Engineer: The target is a bacterial flavodoxin: MKILVVFYSWKGKTRLVASSISKVLGADLKEIKEIEERRGPFSFLSAGYSAARGECSKIKPFDFKLEAYDLIFLGTPVWAMRPAPAVNAFISKAKLKGKKFVLFATMGIFGGKKTISIVKEMIEAKQGRVVSSFIVIKTGGVKREEMIRRAEEIAKKFIKQGRKEVR

The starting nanobody, numbered sequentially along its chain, is: QVQLQESGGGLVQAGGSLRLSCAASGTTFKIIVMGWYRQAPGKERELVAGISLNGITEYADSVKSRFTISRDNAKNTVYLQMNSLKPEDTAVYYCAARISTDKYKDYWGQGTQVTVSS

Co-folded model of the target and the binder:
Amino acid sequence: MKILVVFYSWKGKTRLVASSISKVLGADLKEIKEIEERRGPFSFLSAGYSAARGECSKIKPFDFKLEAYDLIFLGTPVWAMRPAPAVNAFISKAKLKGKKFVLFATMGIFGGKKTISIVKEMIEAKQGRVVSSFIVIKTGGVKREEMIRRAEEIAKKFIKQGRKEVR
Amino acid sequence: QVQLQESGGGLVQAGGSLRLSCAASGTTFKIIVMGWYRQAPGKERELVAGISLNGITEYADSVKSRFTISRDNAKNTVYLQMNSLKPEDTAVYYCAARISTDKYKDYWGQGTQVTVSS
Repeated sequence: MKILVVFYSWKGKTRLVASSISKVLGADLKEIKEIEERRGPFSFLSAGYSAARGECSKIKPFDFKLEAYDLIFLGTPVWAMRPAPAVNAFISKAKLKGKKFVLFATMGIFGGKKTISIVKEMIEAKQGRVVSSFIVIKTGGVKREEMIRRAEEIAKKFIKQGRKEVR
Repeated sequence: QVQLQESGGGLVQAGGSLRLSCAASGTTFKIIVMGWYRQAPGKERELVAGISLNGITEYADSVKSRFTISRDNAKNTVYLQMNSLKPEDTAVYYCAARISTDKYKDYWGQGTQVTVSS
């Protein structure tokens, strides 16, 4: 089984989760990067506004050829109860028909379930299949080591269960 | 070019109130966020409050219960109602706006002085 982890991260928390999962799974790791850095006045508020509207941000060149992978993990931070605009852009541009996905969201306080539901709908509209999902909490004083541990536990459980379901 | 015009600053005693206004002109693009930063002598410029085109707000912890931001989207104008003012609120208050075009574009006003005496 060949697995790919695709993700967008702004402040590094989603990257931490994605890289931890990739290590446990022996998966390839690809980061979606935006052309414009999100800095300047009100960057949190403008990011939330864009996410709330379902906007697609401009992303740097990305290899959208997914044919080599049996399963794709797709990760997003939760912004305004929505996926990040860079993830919307990836989904809009990628060829998803017949591809299997595991979705994950990094969540502050709430909105993870809503975000997952929205990403699932977008993938399914393009004839992709979502086989599982999970949420990782990133606030409340959660330290780097604890986030790594949580991500690793989820990936280990997936190895035990998820490979049966994908087959 | 976008211009931001602040008004409403001045001198006030502790416990008093002021209302700042900032009007944006010179663009047909949507101003997706407007709000206020402030800079006290010897300190870095810091967020005070911001408000998005769809009404979502952000406040610095130090002002949450005392300051209220609002905007009139038809006039591209943002307001900051500042109540229960403290000497620590003394600063130059800068209006800021973010416009979404092909790239994010940020604009700053010239600033208005707010002085709170004890």

Analyst: Every structure and every effect on binding here is a computer prediction, not a measurement.

Engineer: What does phenylalanine in place of Gly35 do to the binder, together with glutamate in place of Asp102?

Analyst: Gly35 grazes the target's Phe42, and Asp102 its Lys58. Predicted affinity falls sharply. The mutant cannot be placed reliably; a ring at 35 may crowd target Phe42, though the mutations are not separated.

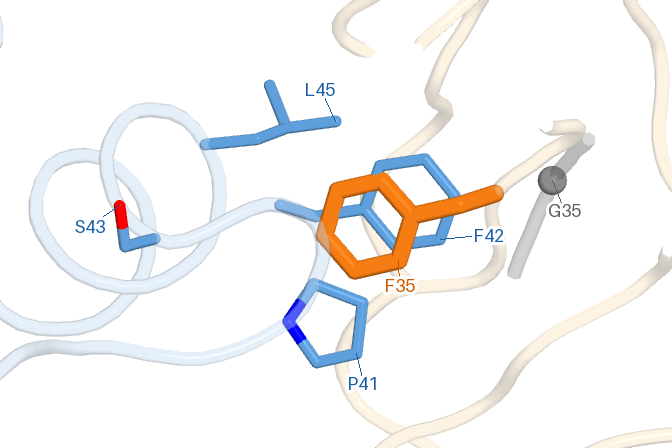
Phenylalanine (orange) in place of Gly35 (gray), overlaid on the earlier pose near target Pro41, Phe42 and Leu45 (blue). Dashes in these pictures mark polar contacts in a single prediction; the description keeps to bonds found in a majority of the models.

Engineer: And asparagine in place of Tyr104, in CDR3?

Analyst: The tyrosine hydrogen-bonds to target Arg38. Computed binding goes down. Asparagine bonds to target Glu36 instead, and binder Lys103 settles against Arg38, apparently too little compensation in this setting.

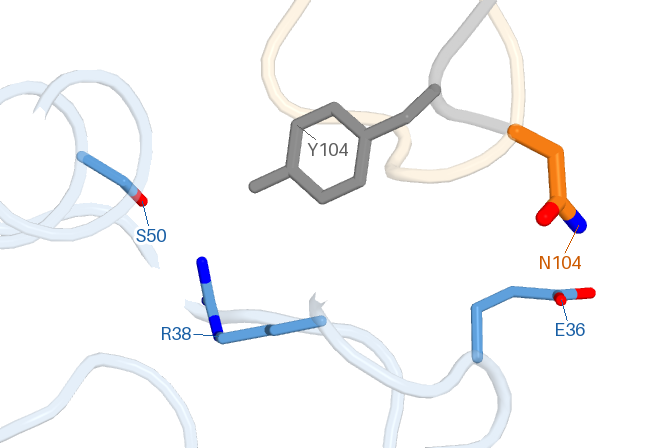
Asparagine in place of Tyr104, near target Glu36 and Arg38.

Engineer: What about phenylalanine in place of Asn54, in CDR2?

Analyst: Asn54 rests against target Tyr49. The mutant is a poorer predicted binder. The ring keeps that contact and also reaches target Ala52, but binder Tyr104 loses its bond to Arg38, which may outweigh the extra packing.

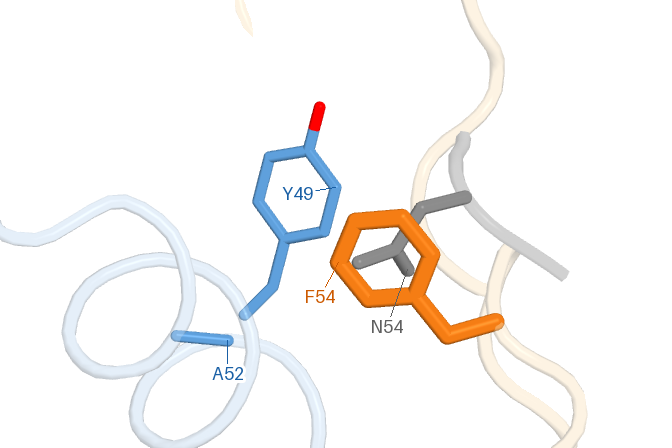
Phenylalanine in place of Asn54, beside target Tyr49 and Ala52.

Engineer: Isoleucine in place of both Thr57 and Arg98?

Analyst: Thr57 brushes target Leu45, while Arg98, in CDR3, hydrogen-bonds to the target's Ser46 and Arg39 backbone. Predicted affinity falls. There is no dependable structure to inspect, but an isoleucine side chain cannot make those bonds, a plausible cost.

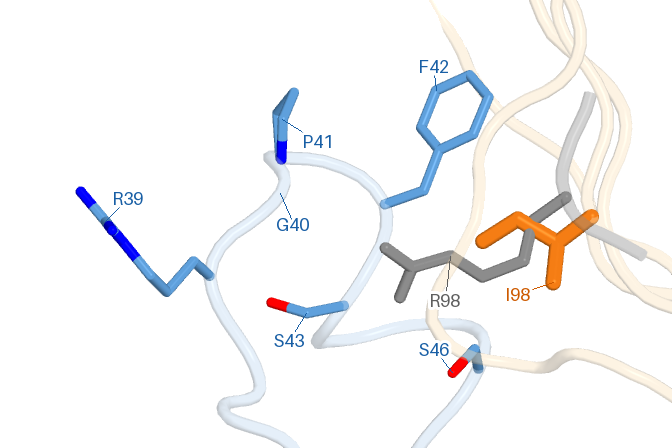
Isoleucine in place of Arg98, near target Arg39, Phe42 and Ser46.

Engineer: How about serine in place of Leu53, with methionine in place of Ile56?

Analyst: These CDR2 residues lie against target Tyr49 and Leu45, respectively. The modelled interface improves, and this mutant replaces the starting design as the incumbent. Ser53 only skims Tyr49, while Met56 covers the target's Leu45 and Gly48. Flexible, unbranched methionine may fit better over the helix where glycine leaves room.

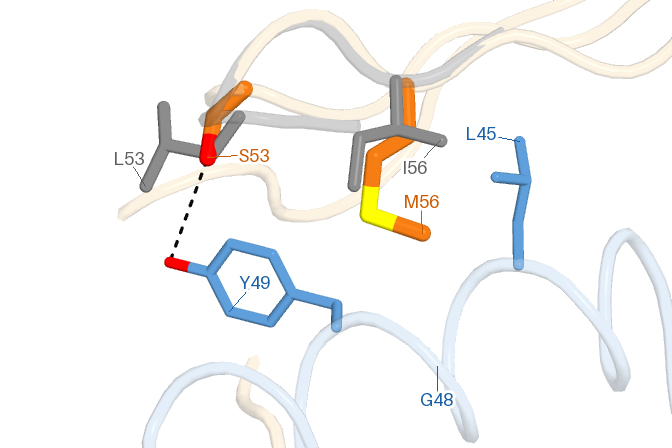
Serine in place of Leu53 and methionine in place of Ile56, with target Leu45, Gly48 and Tyr49.

Engineer: Threonine in place of Arg98, and arginine in place of Thr101?

Analyst: Arg98 still bonds to the target's Arg39 backbone and Ser46; Thr101 has no consistent partner. Computed binding goes down. Thr98 hardly reaches target Phe42 and Ser46, Arg101 finds no lasting contact, and binder Met56 leaves Leu45. Threonine is probably too short to do arginine's job.

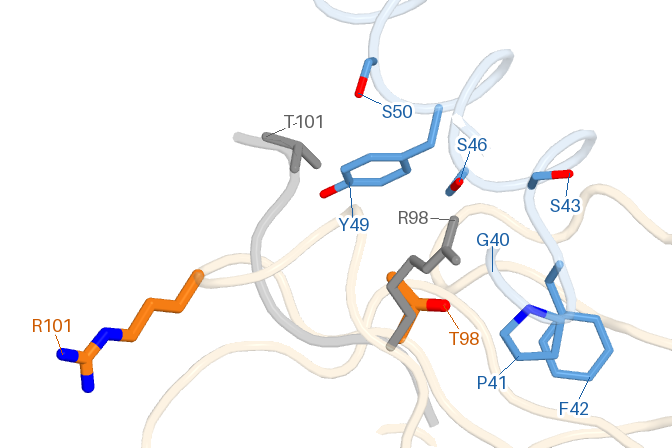
Threonine in place of Arg98 and arginine in place of Thr101, near target Phe42, Ser46 and Tyr49.

Engineer: What does phenylalanine in place of Asp102 do?

Analyst: In the incumbent, this CDR3 aspartate makes no stable contact with the target. Predicted affinity rises, so Phe102 is carried forward. It has no steady partner either, and binder Ala96 and Tyr104 lose some packing, so the contacts do not explain the gain.

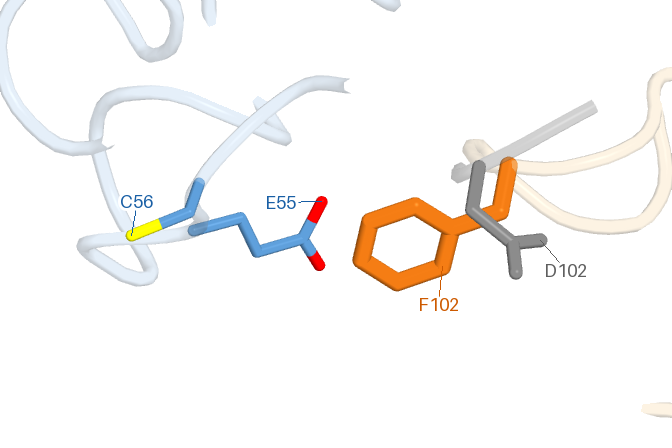
Phenylalanine in place of Asp102, with target Glu55 and Cys56.

Engineer: And tryptophan in place of Gly35?

Analyst: This CDR1 glycine lies just within reach of target Phe42. The modelled interface deteriorates badly, and no trustworthy arrangement emerges. As with the earlier phenylalanine, a large ring probably takes space that Phe42 needs.

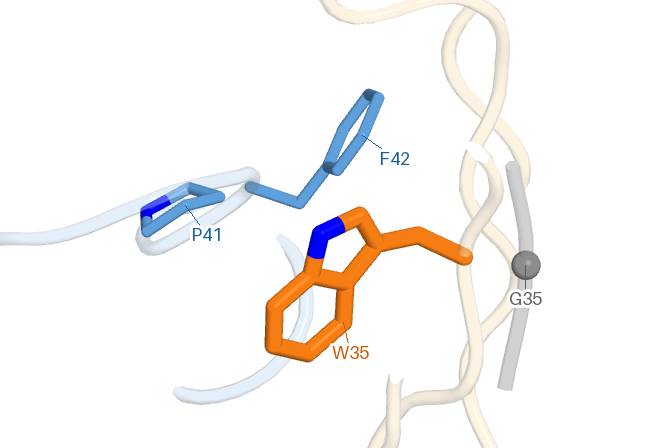
Tryptophan in place of Gly35, near target Pro41 and Phe42.

Engineer: Leucine in place of Gly50, in CDR2?

Analyst: Gly50 lightly touches target Phe42 and Leu45. This is a far poorer predicted binder. Its placement is uncertain, but the likely trouble is again lack of room, even for a hydrophobic side chain among hydrophobic neighbours.

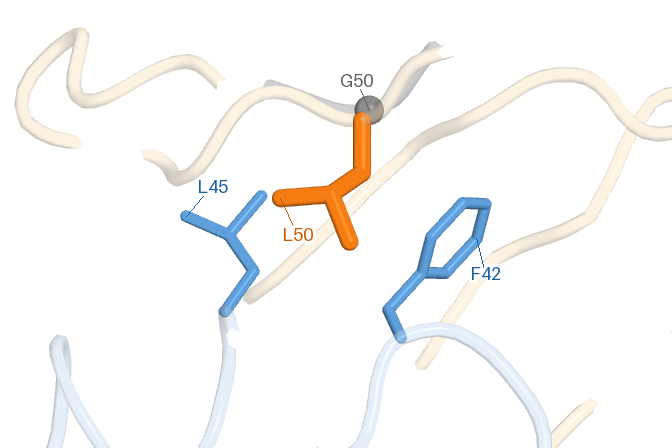
Leucine in place of Gly50, overlaid on the earlier pose beside target Phe42 and Leu45.

Engineer: What about phenylalanine in place of Gly50?

Analyst: From the same faint glycine contacts, computed binding goes down steeply. The ring meets target Phe42 and Phe44, but the binder shifts, pulling its Ile32 off target Tyr49 and its Val33 off Ser46. Both replacements suggest that bulk here prevents close seating.

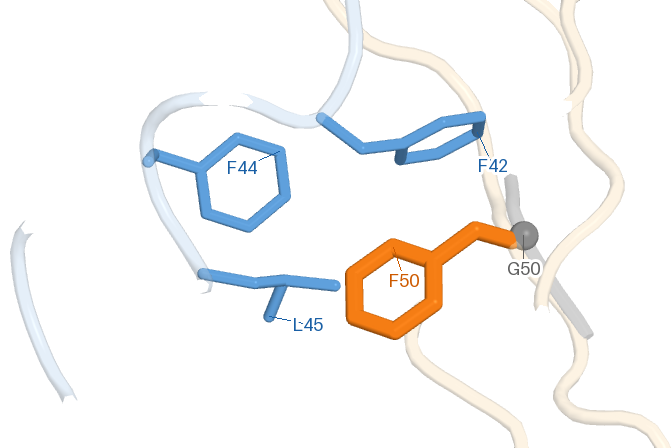
Phenylalanine in place of Gly50, with the old binder overlaid on the new pose, near target Phe42, Phe44 and Leu45.

Engineer: Lysine in place of Glu58, combined with asparagine in place of Tyr104?

Analyst: Glu58 skirts target Phe42, Phe44 and Leu45, and Tyr104 now only grazes target Arg38 and Ser46. The mutant is a better predicted binder and becomes the incumbent. Binder Lys58 lies against Phe44 and Leu45, probably using its long hydrocarbon stem. Asn104 hydrogen-bonds to the target's Glu36 and Ser43 and the backbone of Glu37 and Arg39. Asparagine alone lowers predicted affinity in the starting design, so its value may depend on the surrounding sequence; neither mutation can take sole credit.

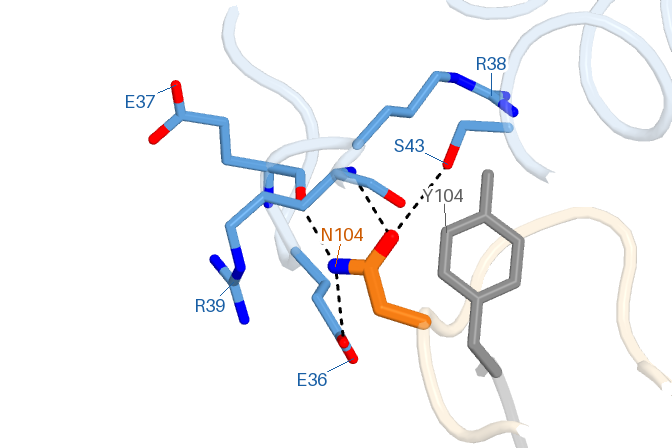
Asparagine in place of Tyr104, with the old binder overlaid on the new pose, near target Glu36 to Arg39 and Ser43.

Engineer: How about alanine in place of Ser100, and leucine in place of Phe102?

Analyst: Ser100 brushes target Ser46, and Phe102 brushes target Glu36 and Arg38. Predicted affinity is essentially unchanged, and the incumbent stays. Leu102 sits more closely against Glu36 and Arg38, but binder Asn104 loses its bonding to Glu36, and Thr101 its bond to target Glu55. Gains and losses seem to cancel.

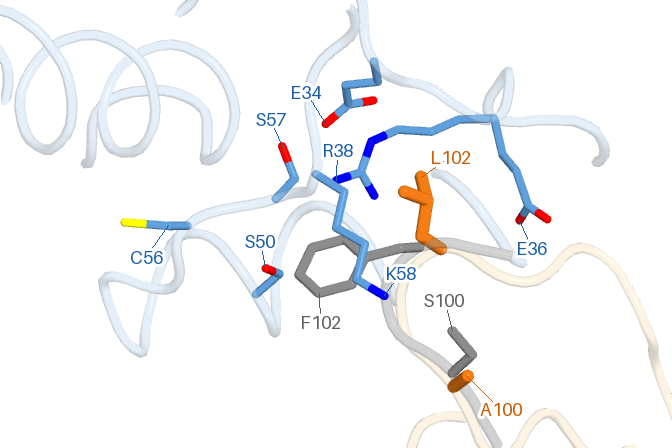
Alanine in place of Ser100 and leucine in place of Phe102, near target Glu36, Arg38 and Ser50.

Engineer: Leucine in place of Asn54, with histidine in place of Asn104?

Analyst: Asn54 leans on target Tyr49, and Asn104 bonds along the target's Glu36 to Arg39 loop. The modelled interface deteriorates. Leu54 keeps the Tyr49 contact, while His104 touches Glu36 and Arg38 without hydrogen bonds. The lost network is the likelier cause, although both positions change.

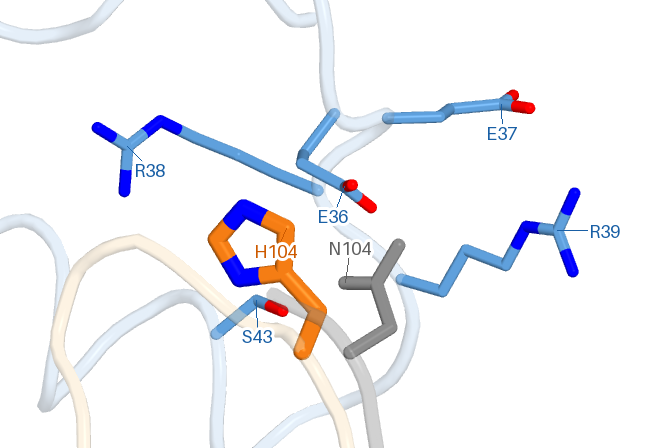
Histidine in place of Asn104, beside target Glu36 to Arg39 and Ser43.

Engineer: Serine in place of Arg98, and glutamine in place of Phe102?

Analyst: Arg98 now lies against target Phe42 and bonds to Ser43, Ser46 and the Arg39 backbone; Phe102 skims the target loop. Predicted affinity falls a long way. Ser98 scarcely reaches Phe42, Gln102 engages the target's Ser57 and Lys58 backbone, and binder Asn104 loses part of its hold. Together the mutations seem to unsettle CDR3.

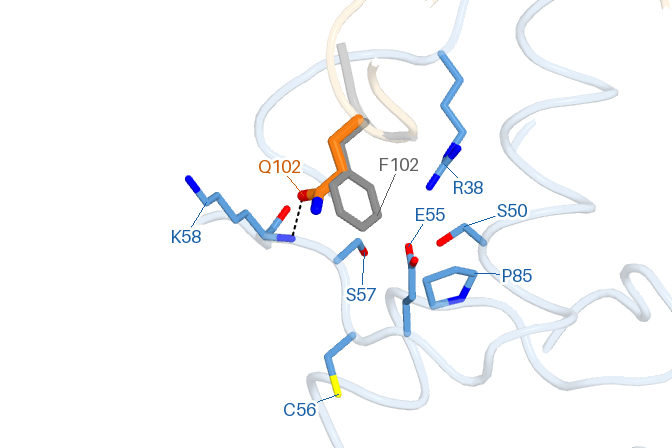
Glutamine in place of Phe102, near target Arg38, Ser57 and Lys58.

Engineer: What about isoleucine in place of Met56, restoring the original residue?

Analyst: Met56 now covers target Gly48 and Tyr49. Computed binding goes down. Isoleucine contacts target Leu45 and Gly48 but misses Tyr49. This isolates position 56 and suggests that methionine's reach helps in its own right.

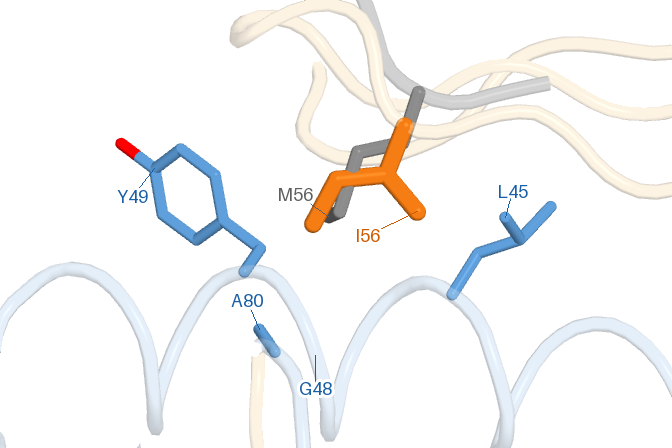
Isoleucine in place of Met56, with target Leu45, Gly48 and Tyr49.

Engineer: And serine in place of Ile32, with tyrosine in place of Arg98?

Analyst: Ile32, in CDR1, presses against target Ser46 and Tyr49, while Arg98 links the target's Arg39 backbone to its helix. The mutant is a much poorer predicted binder. No reliable complex emerges, but it probably sacrifices both hydrophobic packing and arginine's hydrogen bonds.

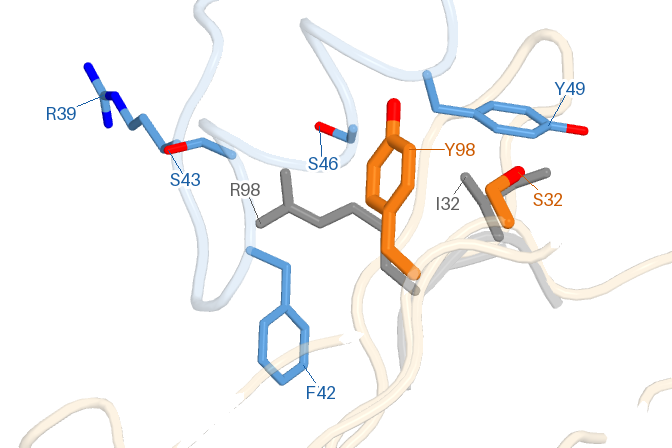
Serine in place of Ile32 and tyrosine in place of Arg98, near target Arg39, Phe42, Ser46 and Tyr49.

Engineer: Which design is best overall?

Analyst: The incumbent carrying Ser53, Met56, Lys58, Phe102 and Asn104. It is a far better predicted binder than the start, with a confidently modelled interface.

Its sequence is: QVQLQESGGGLVQAGGSLRLSCAASGTTFKIIVMGWYRQAPGKERELVAGISSNGMTKYADSVKSRFTISRDNAKNTVYLQMNSLKPEDTAVYYCAARISTFKNKDYWGQGTQVTVSS

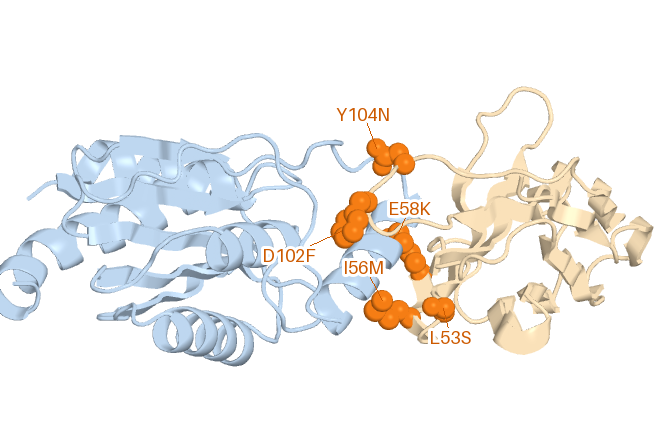
The final complex, with the target pale blue, the binder pale orange and side chains that differ from the start as orange spheres.

Engineer: What does this target want from a binder?

Analyst: The predictions favor hydrophobic cover for the target helix from Pro41 to Tyr49. The binder's Val33, Tyr37, Leu47 and Ala96 surround target Phe42, its Ile32 and Asn54 meet Tyr49, and its long, flexible Met56 and Lys58 lie against the helix. Toward the adjoining target loop, they favor hydrogen bonding: a long arginine at binder position 98 and, in the final context, a compact asparagine at 104. Position 102 does better with phenylalanine than aspartate, for unclear reasons.

They disfavor bulk in place of the binder's Gly35 or Gly50, and phenylalanine at 54. Every mutant lacking Arg98 is also a poorer predicted binder, though each carries another mutation. Above all, they argue against adding packing at the cost of close seating or established hydrogen bonds.